Side chains at a nanobody interface with an IraD/Gp25-like protein

The starting design is a nanobody (VHH) whose loops sit against strands and connecting loops of its target, an IraD/Gp25-like domain-containing protein from an unclassified Helicobacter.

Target: MNQTINTQNNNNYKLSINENLNRIFKTKKYSIPLNPNFGLSYDWIDKPLTPETRLAITEEVQEQIRLYEPRLNIQNIAVGFEDSKLIISINSDYQVVL

Starting nanobody: DVQLVESGGGLVQPGGSLRLSCVASGFSFEVYNMGWVRQAPGKGLEWVSYINNQNNPTYADSVEGRFAISRDNAKNTLYLQMNRLKPEDTAVYYCAKEYFNKSEPDLDNFDIAGQGTQVTVSS

Modelled complex:
Amino acid sequence: MNQTINTQNNNNYKLSINENLNRIFKTKKYSIPLNPNFGLSYDWIDKPLTPETRLAITEEVQEQIRLYEPRLNIQNIAVGFEDSKLIISINSDYQVVL
Amino acid sequence: DVQLVESGGGLVQPGGSLRLSCVASGFSFEVYNMGWVRQAPGKGLEWVSYINNQNNPTYADSVEGRFAISRDNAKNTLYLQMNRLKPEDTAVYYCAKEYFNKSEPDLDNFDIAGQGTQVTVSS
């Protein structure tokens, strides 16, 4: 019983919220030709984490979650770092390391 | 590098109080959920308390009402106020950083990086 749910075309229906957030946040915009809006810009990846940069990341993350992870109701987004890696935390429940 | 430095332990009589501190570095402290775990002599690790990055605490049944977890994000410091201490609270206490932010606390999602601080409750 190898329904398409277990194959390439249906993987999005089987992703946990954490798996899907990882997929969204680790994809650069315009890297998927049929869905160029999917993912984050990465315009900020080499910049200091100033309040302006944190706001820009937060706005992109909110947009992407609303479009591509509707199971989540956003209460809080926190942006920071660990060992020079960017960390995005959603509702204190989900964390993605870029 | 992630570092967690615990302090504030000691020897105290039953009914006494201690305040533990944990100074963190190497990560954006304010982003992470944090907690305290302990290891009593001859026993495994036991979670004690958890505080999320929105400052909402959760406690193990054995310490609820006696212990108070808090955090000061400006100082990268986690605290545990321990009141009405009992001999069964005797343990090494470790500060823990959550590895994943999940919807529920899980000891498998917490990393211990420090040496811990010894709390001994004895008459």

Numbering runs sequentially along each chain, without an antibody scheme. The binder's first loop, including Phe27, Ser28, Val31 and Tyr32, lies along the target strand bearing Gly80 and Glu82. Its second loop brings Asn53 to target Ser92, and its third brings Asn101 to target Ser89. All structures and binding effects here are computed and would need experiments to confirm them. Each round is compared with the reference, the best design so far.

Q: What does Asn101→Pro/Ser103→Gly do in the binder's third loop?

A: Predicted affinity is higher, and this variant becomes the reference. Asn101 hydrogen-bonds to target Ser89 and rests against Ser92 and Asp93, while proline gives up that bond and lies against Asp93 and Gln95. Binder position 103 only grazes target Asp93 either way, so the contacts leave the gain unexplained.

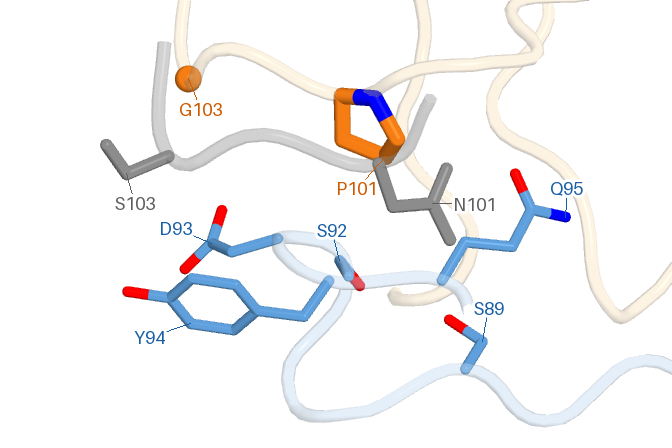
Asn101→Pro/Ser103→Gly near target Ser89, Asp93 and Gln95, with old side chains gray, new ones orange and target residues blue. Here and below, any dashes link polar atoms that lie close in one sampled model; the text counts only contacts that most of the models share.

Q: How does Phe100→Glu/Pro101→Gly compare?

A: It has lower predicted affinity. In the reference, Phe100 leans on target Asn18, and Pro101 on target Asp93 and Gln95. The variant cannot be placed reliably, perhaps because it loses packing surface and loosens the loop.

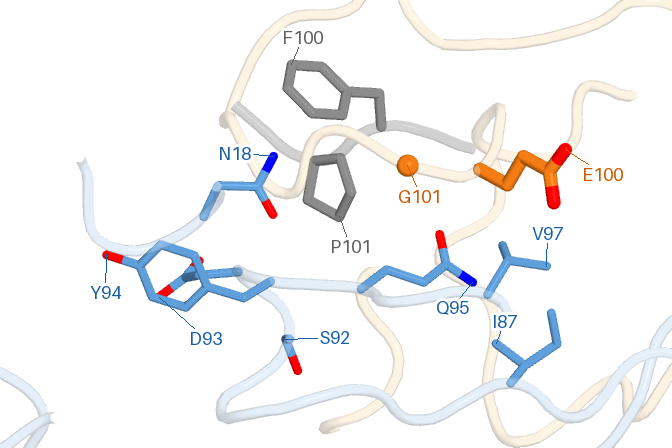
Phe100→Glu/Pro101→Gly overlaid on the reference pose, with target Asn18, Asp93 and Gln95.

Q: What follows from Ser28→Ala in the first loop?

A: Predicted affinity is much lower, with no dependable pose. Binder Ser28 sits on target Gly80, pairs backbone to backbone with Phe81, and bonds to that backbone through its hydroxyl as well. Alanine lacks only the hydroxyl, which suggests that this group anchors the loop.

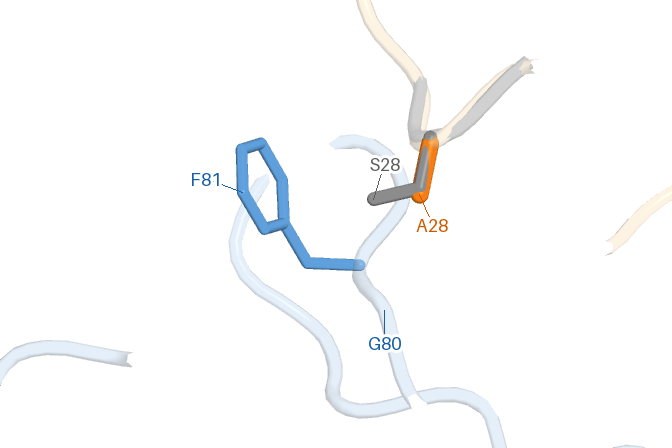
Ser28→Ala overlaid on the reference pose, with target Gly80 and Phe81.

Q: What about Tyr32→Lys/Phe100→Gln?

A: The pair gives higher predicted affinity and is carried forward. Tyr32 hydrogen-bonds to target Glu82 and packs against it, Ile87 and Gln95. Lysine instead forms a salt bridge with Glu82 and a hydrogen bond to Gln95. Binder position 100 leaves target Asn18 and just brushes Gln95. Pairing opposite charges plausibly helps, though neither substitution is tested alone.

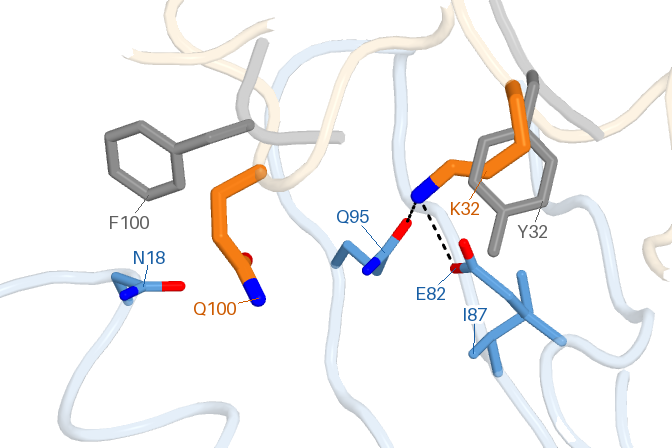
Tyr32→Lys/Phe100→Gln with target Asn18, Glu82, Ile87 and Gln95.

Q: How does Phe27→Met/Val31→Tyr fare?

A: Predicted affinity is far lower, and the binder's placement is uncertain. In the reference, Phe27 covers target Glu82, and Val31 fits against target Ala78 and Ile87. Tyrosine may be too large for that hydrophobic patch, although methionine could also contribute.

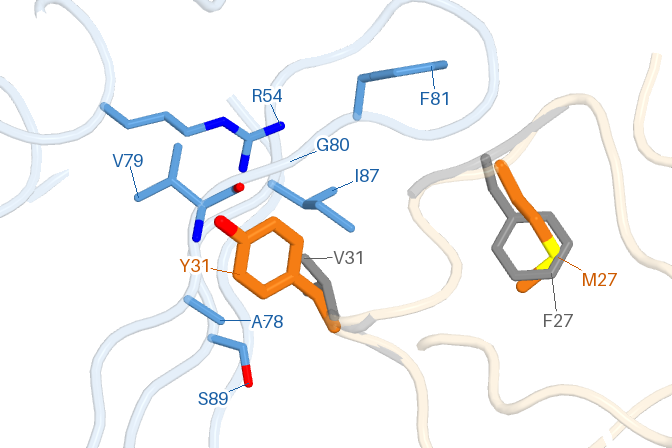
Phe27→Met/Val31→Tyr overlaid on the reference pose, with target Ala78, Phe81 and Ile87.

Q: What does Gln54→Ser do in the second loop?

A: Predicted affinity is about the same, so the reference keeps Gln54. Packing against target Asn76 gives way to a hydrogen bond with Ser92, apparently an even trade.

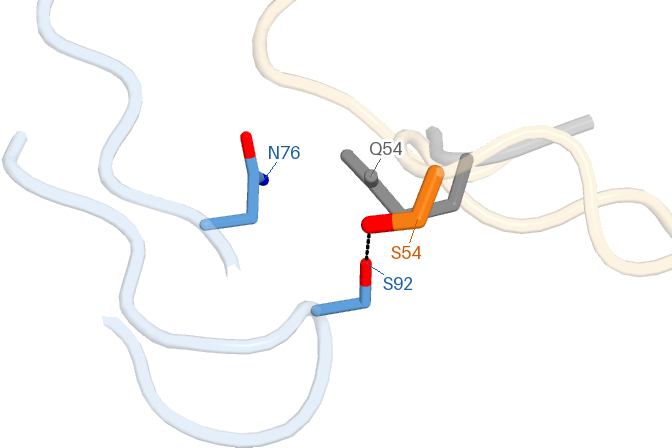
Gln54→Ser with target Asn76 and Ser92.

Q: What happens with Pro101→Asn, which restores the starting residue?

A: Predicted affinity is much higher, making this the new reference. Proline rests against target Asp93, Tyr94 and Gln95, whereas asparagine hydrogen-bonds to Ser89 and, through its backbone, to Gln95. Binder Gly103 also gains a backbone pairing with target Ser92, while binder Tyr99 loses its backbone bond to Gln95. These polar groups seem to suit asparagine, which offers a side-chain amide and a backbone NH that proline lacks. In hindsight, glycine may account for the first round's gain.

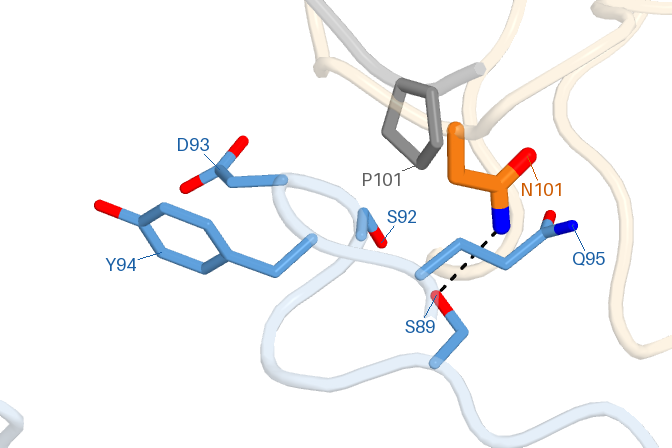
Pro101→Asn with target Ser89, Ser92 and Gln95.

Q: What is the effect of Asn53→Leu/Asn101→Ile?

A: Much lower predicted affinity results, and no convincing pose emerges. Binder Asn53 hydrogen-bonds to target Ser92, as Asn101 does to target Ser89. Hydrocarbon side chains cannot do this, which probably leaves the serines poorly matched.

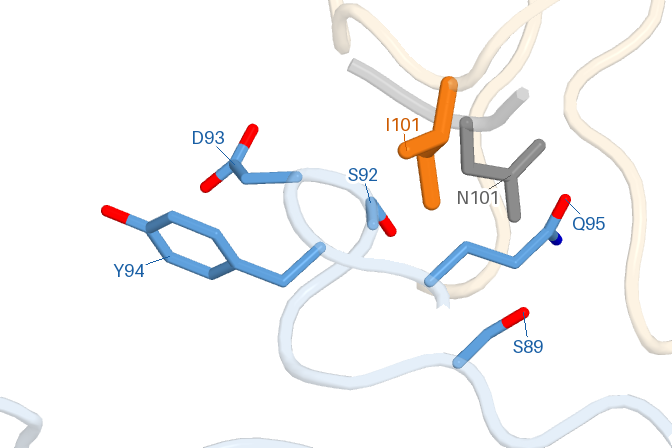
The Asn101→Ile substitution with target Ser89, Ser92 and Gln95.

Q: And Ser28→Tyr/Lys32→Tyr?

A: Predicted affinity is far lower, without a reliable pose. The pair removes the small hydroxyl side chain at target Phe81 and the lysine that bridges to Glu82. Earlier designs dock with Tyr32, so crowding at binder position 28 is the likelier cause.

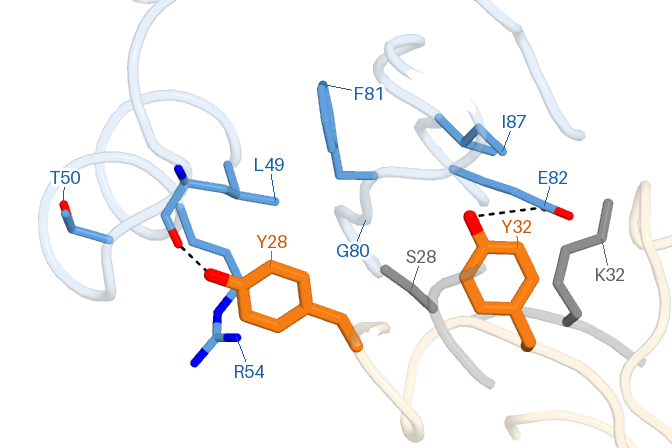
Ser28→Tyr/Lys32→Tyr with target Gly80, Phe81 and Glu82.

Q: How does the design respond to Asn101→Leu/Lys102→Gly?

A: Its predicted affinity is much lower and its placement unresolved. Leucine cannot reproduce the asparagine's bond to target Ser89. Binder Lys102 only skims target Ser92 and Asp93, but glycine there might make the loop too flexible.

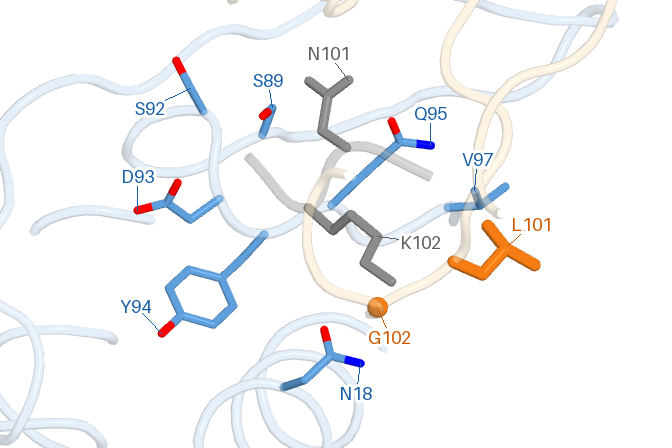
Asn101→Leu/Lys102→Gly overlaid on the reference pose, with target Ser89, Ser92 and Asp93.

Q: What does Asn101→Tyr do?

A: It leaves predicted affinity far lower. Tyrosine lies against target Asp93, Tyr94 and Gln95 and hydrogen-bonds to the backbone of Asp93 and Tyr94. The asparagine's bonds to Ser89 and Gln95 are gone, and the new contacts apparently cannot compensate.

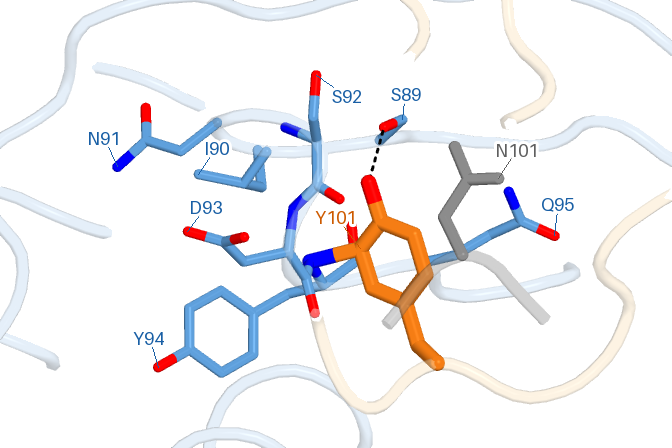
Asn101→Tyr with target Ser89, Asp93, Tyr94 and Gln95.

Q: Where does Phe27→Met/Gly103→Leu stand?

A: Predicted affinity is much lower. Methionine still rests on target Glu82. Leucine exchanges glycine's backbone pairing with target Ser92 for a backbone bond to Asn18, and binder Asn101 loses its bonds to target Ser89 and Gln95. This suggests a displaced third loop, though the substitutions are not separated.

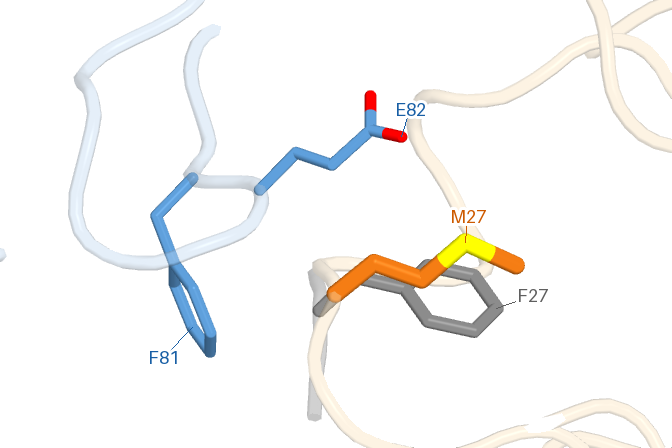
The Phe27→Met substitution with target Phe81 and Glu82.

Q: What about Asn101→Ile alone?

A: By itself it gives far lower predicted affinity. Isoleucine packs along the target from Ser92 to Gln95 without the bonds to Ser89 and Gln95, and binder Gly103 loses its pairing with Ser92. As with proline and tyrosine, packing seems a poor replacement for the asparagine's particular bonds.

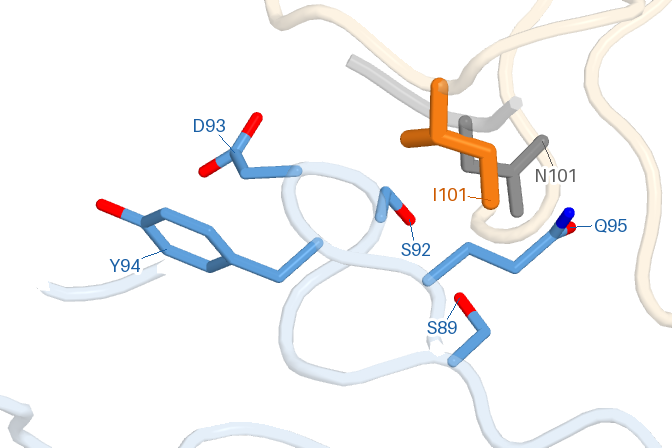
Asn101→Ile with target Ser89 and Ser92 through Gln95.

Q: What comes of Asn53→Leu/Lys102→Thr?

A: Predicted affinity is much lower. Asn53 packs against target Ser92 and bonds to it by its side chain, while leucine offers only a backbone bond. Threonine, like lysine, hardly reaches target Ser92 and Asp93. The missing amide is a plausible cause, but β-branched threonine could also reshape the third loop.

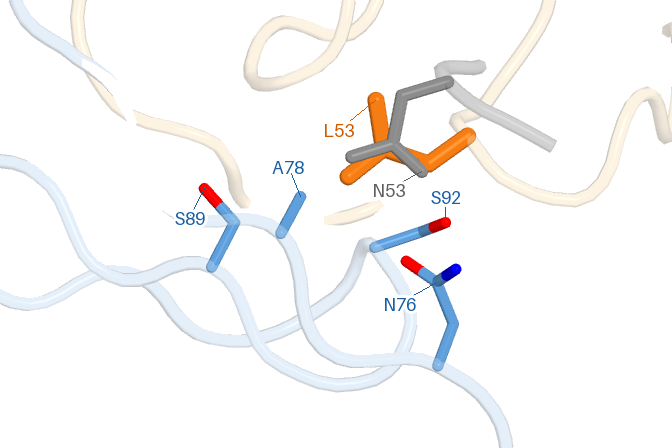
The Asn53→Leu substitution with target Asn76, Ser89 and Ser92.

Q: How does Phe27→Trp compare?

A: Predicted affinity is essentially unchanged, and Phe27 stays. Either ring lies against target Glu82, so the site appears to accept a larger aromatic group without benefiting from it.

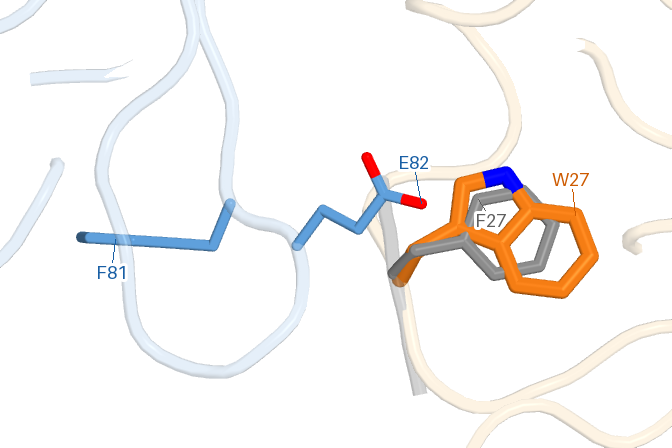
Phe27→Trp with target Phe81 and Glu82.

Q: And Gly26→Leu/Phe27→Trp?

A: Here predicted affinity is far lower, with no trustworthy pose. Tryptophan alone is tolerated against target Glu82, which points to leucine, at least in this pairing. Binder Gly26 scarcely meets target Glu82 and Asp83, so its value may lie in small size or backbone freedom.

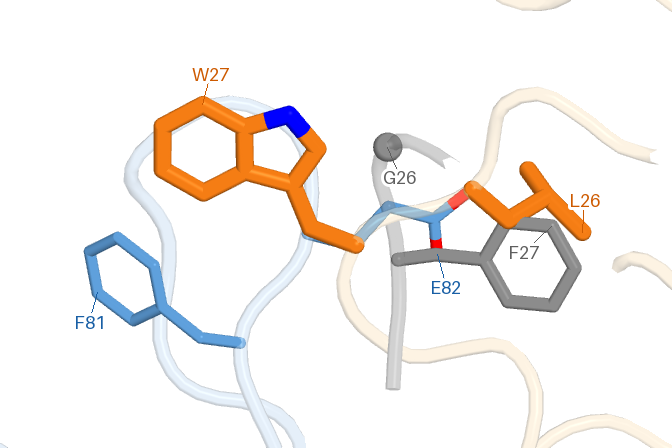
Gly26→Leu/Phe27→Trp with target Phe81 and Glu82.

Q: What is the result of Ser28→Arg?

A: The variant has much lower predicted affinity and no settled placement. Long, charged arginine probably cannot copy serine's close fit against target Gly80 and the Phe81 backbone. Since alanine also fares badly, size alone is unlikely to be the explanation.

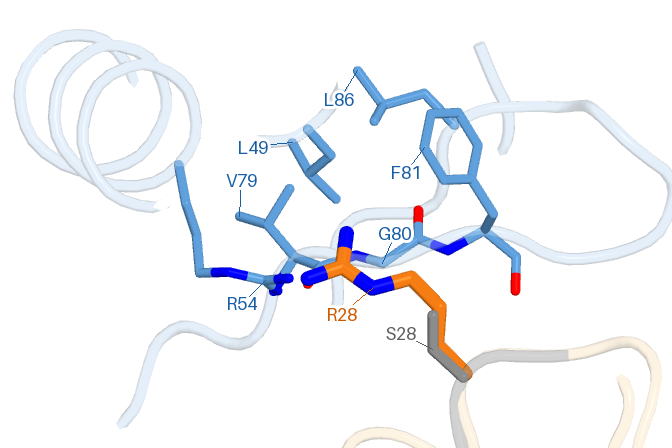
Ser28→Arg overlaid on the reference pose, with target Arg54, Gly80 and Phe81.

Q: What does Asn53→Thr/Lys102→Arg do?

A: Predicted affinity is far lower, and the pose is uncertain. Threonine is polar but may be too short to bond to target Ser92 as asparagine does. Arginine preserves the charge of a lysine that only brushes Ser92 and Asp93, yet its share in the loss is unknown.

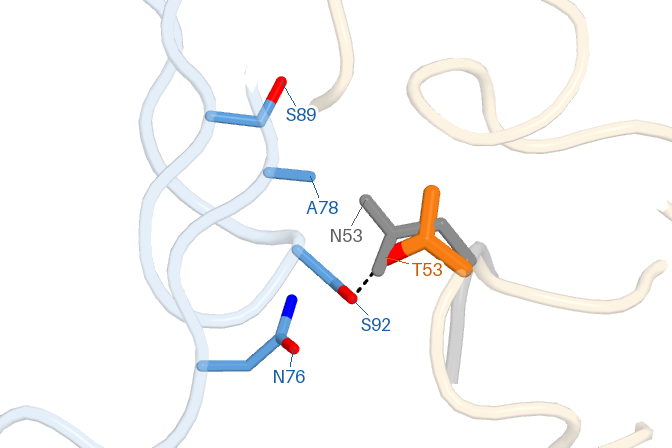
The Asn53→Thr substitution with target Asn76, Ser89 and Ser92.

The best design overall is the reference from the seventh round. It differs from the start by Tyr32→Lys/Phe100→Gln/Ser103→Gly and has much higher predicted affinity, with a confidently modelled interface.

Final nanobody: DVQLVESGGGLVQPGGSLRLSCVASGFSFEVKNMGWVRQAPGKGLEWVSYINNQNNPTYADSVEGRFAISRDNAKNTLYLQMNRLKPEDTAVYYCAKEYQNKGEPDLDNFDIAGQGTQVTVSS

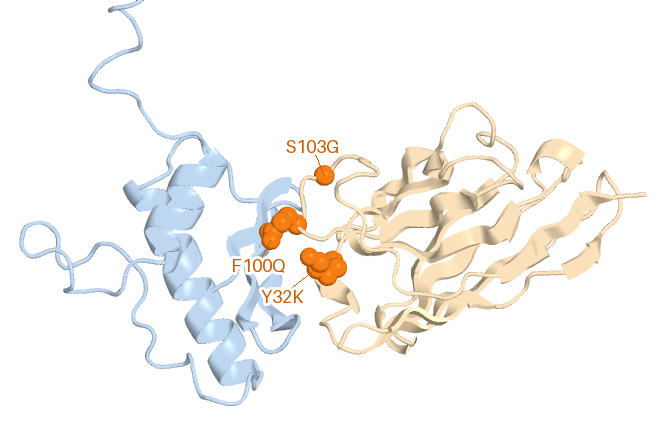
The final complex, with the target pale blue, the binder pale orange and side chains that differ from the start as orange spheres.

Along the target strand from Ala78 to Glu82, the predictions favor a binder with Ser28 bonding to the backbone, compact Val31 on the hydrophobic patch and an aromatic ring at position 27. Binder Lys32 and Lys97 supply positive charge to target Glu82.

Around target Ser89, Ser92 and Gln95, they favor precisely placed polar groups. Binder Asn101 has the clearest support, accompanied by Asn53 and the Gly103 backbone at target Ser92, and by binder Gln100 at target Gln95. Binder position 54 accepts glutamine or serine. The predictions argue against replacing Ser28 or Asn101 and, on the less direct evidence of paired substitutions, against removing the Asn53 amide or adding bulk at binder positions 26, 31 and 103.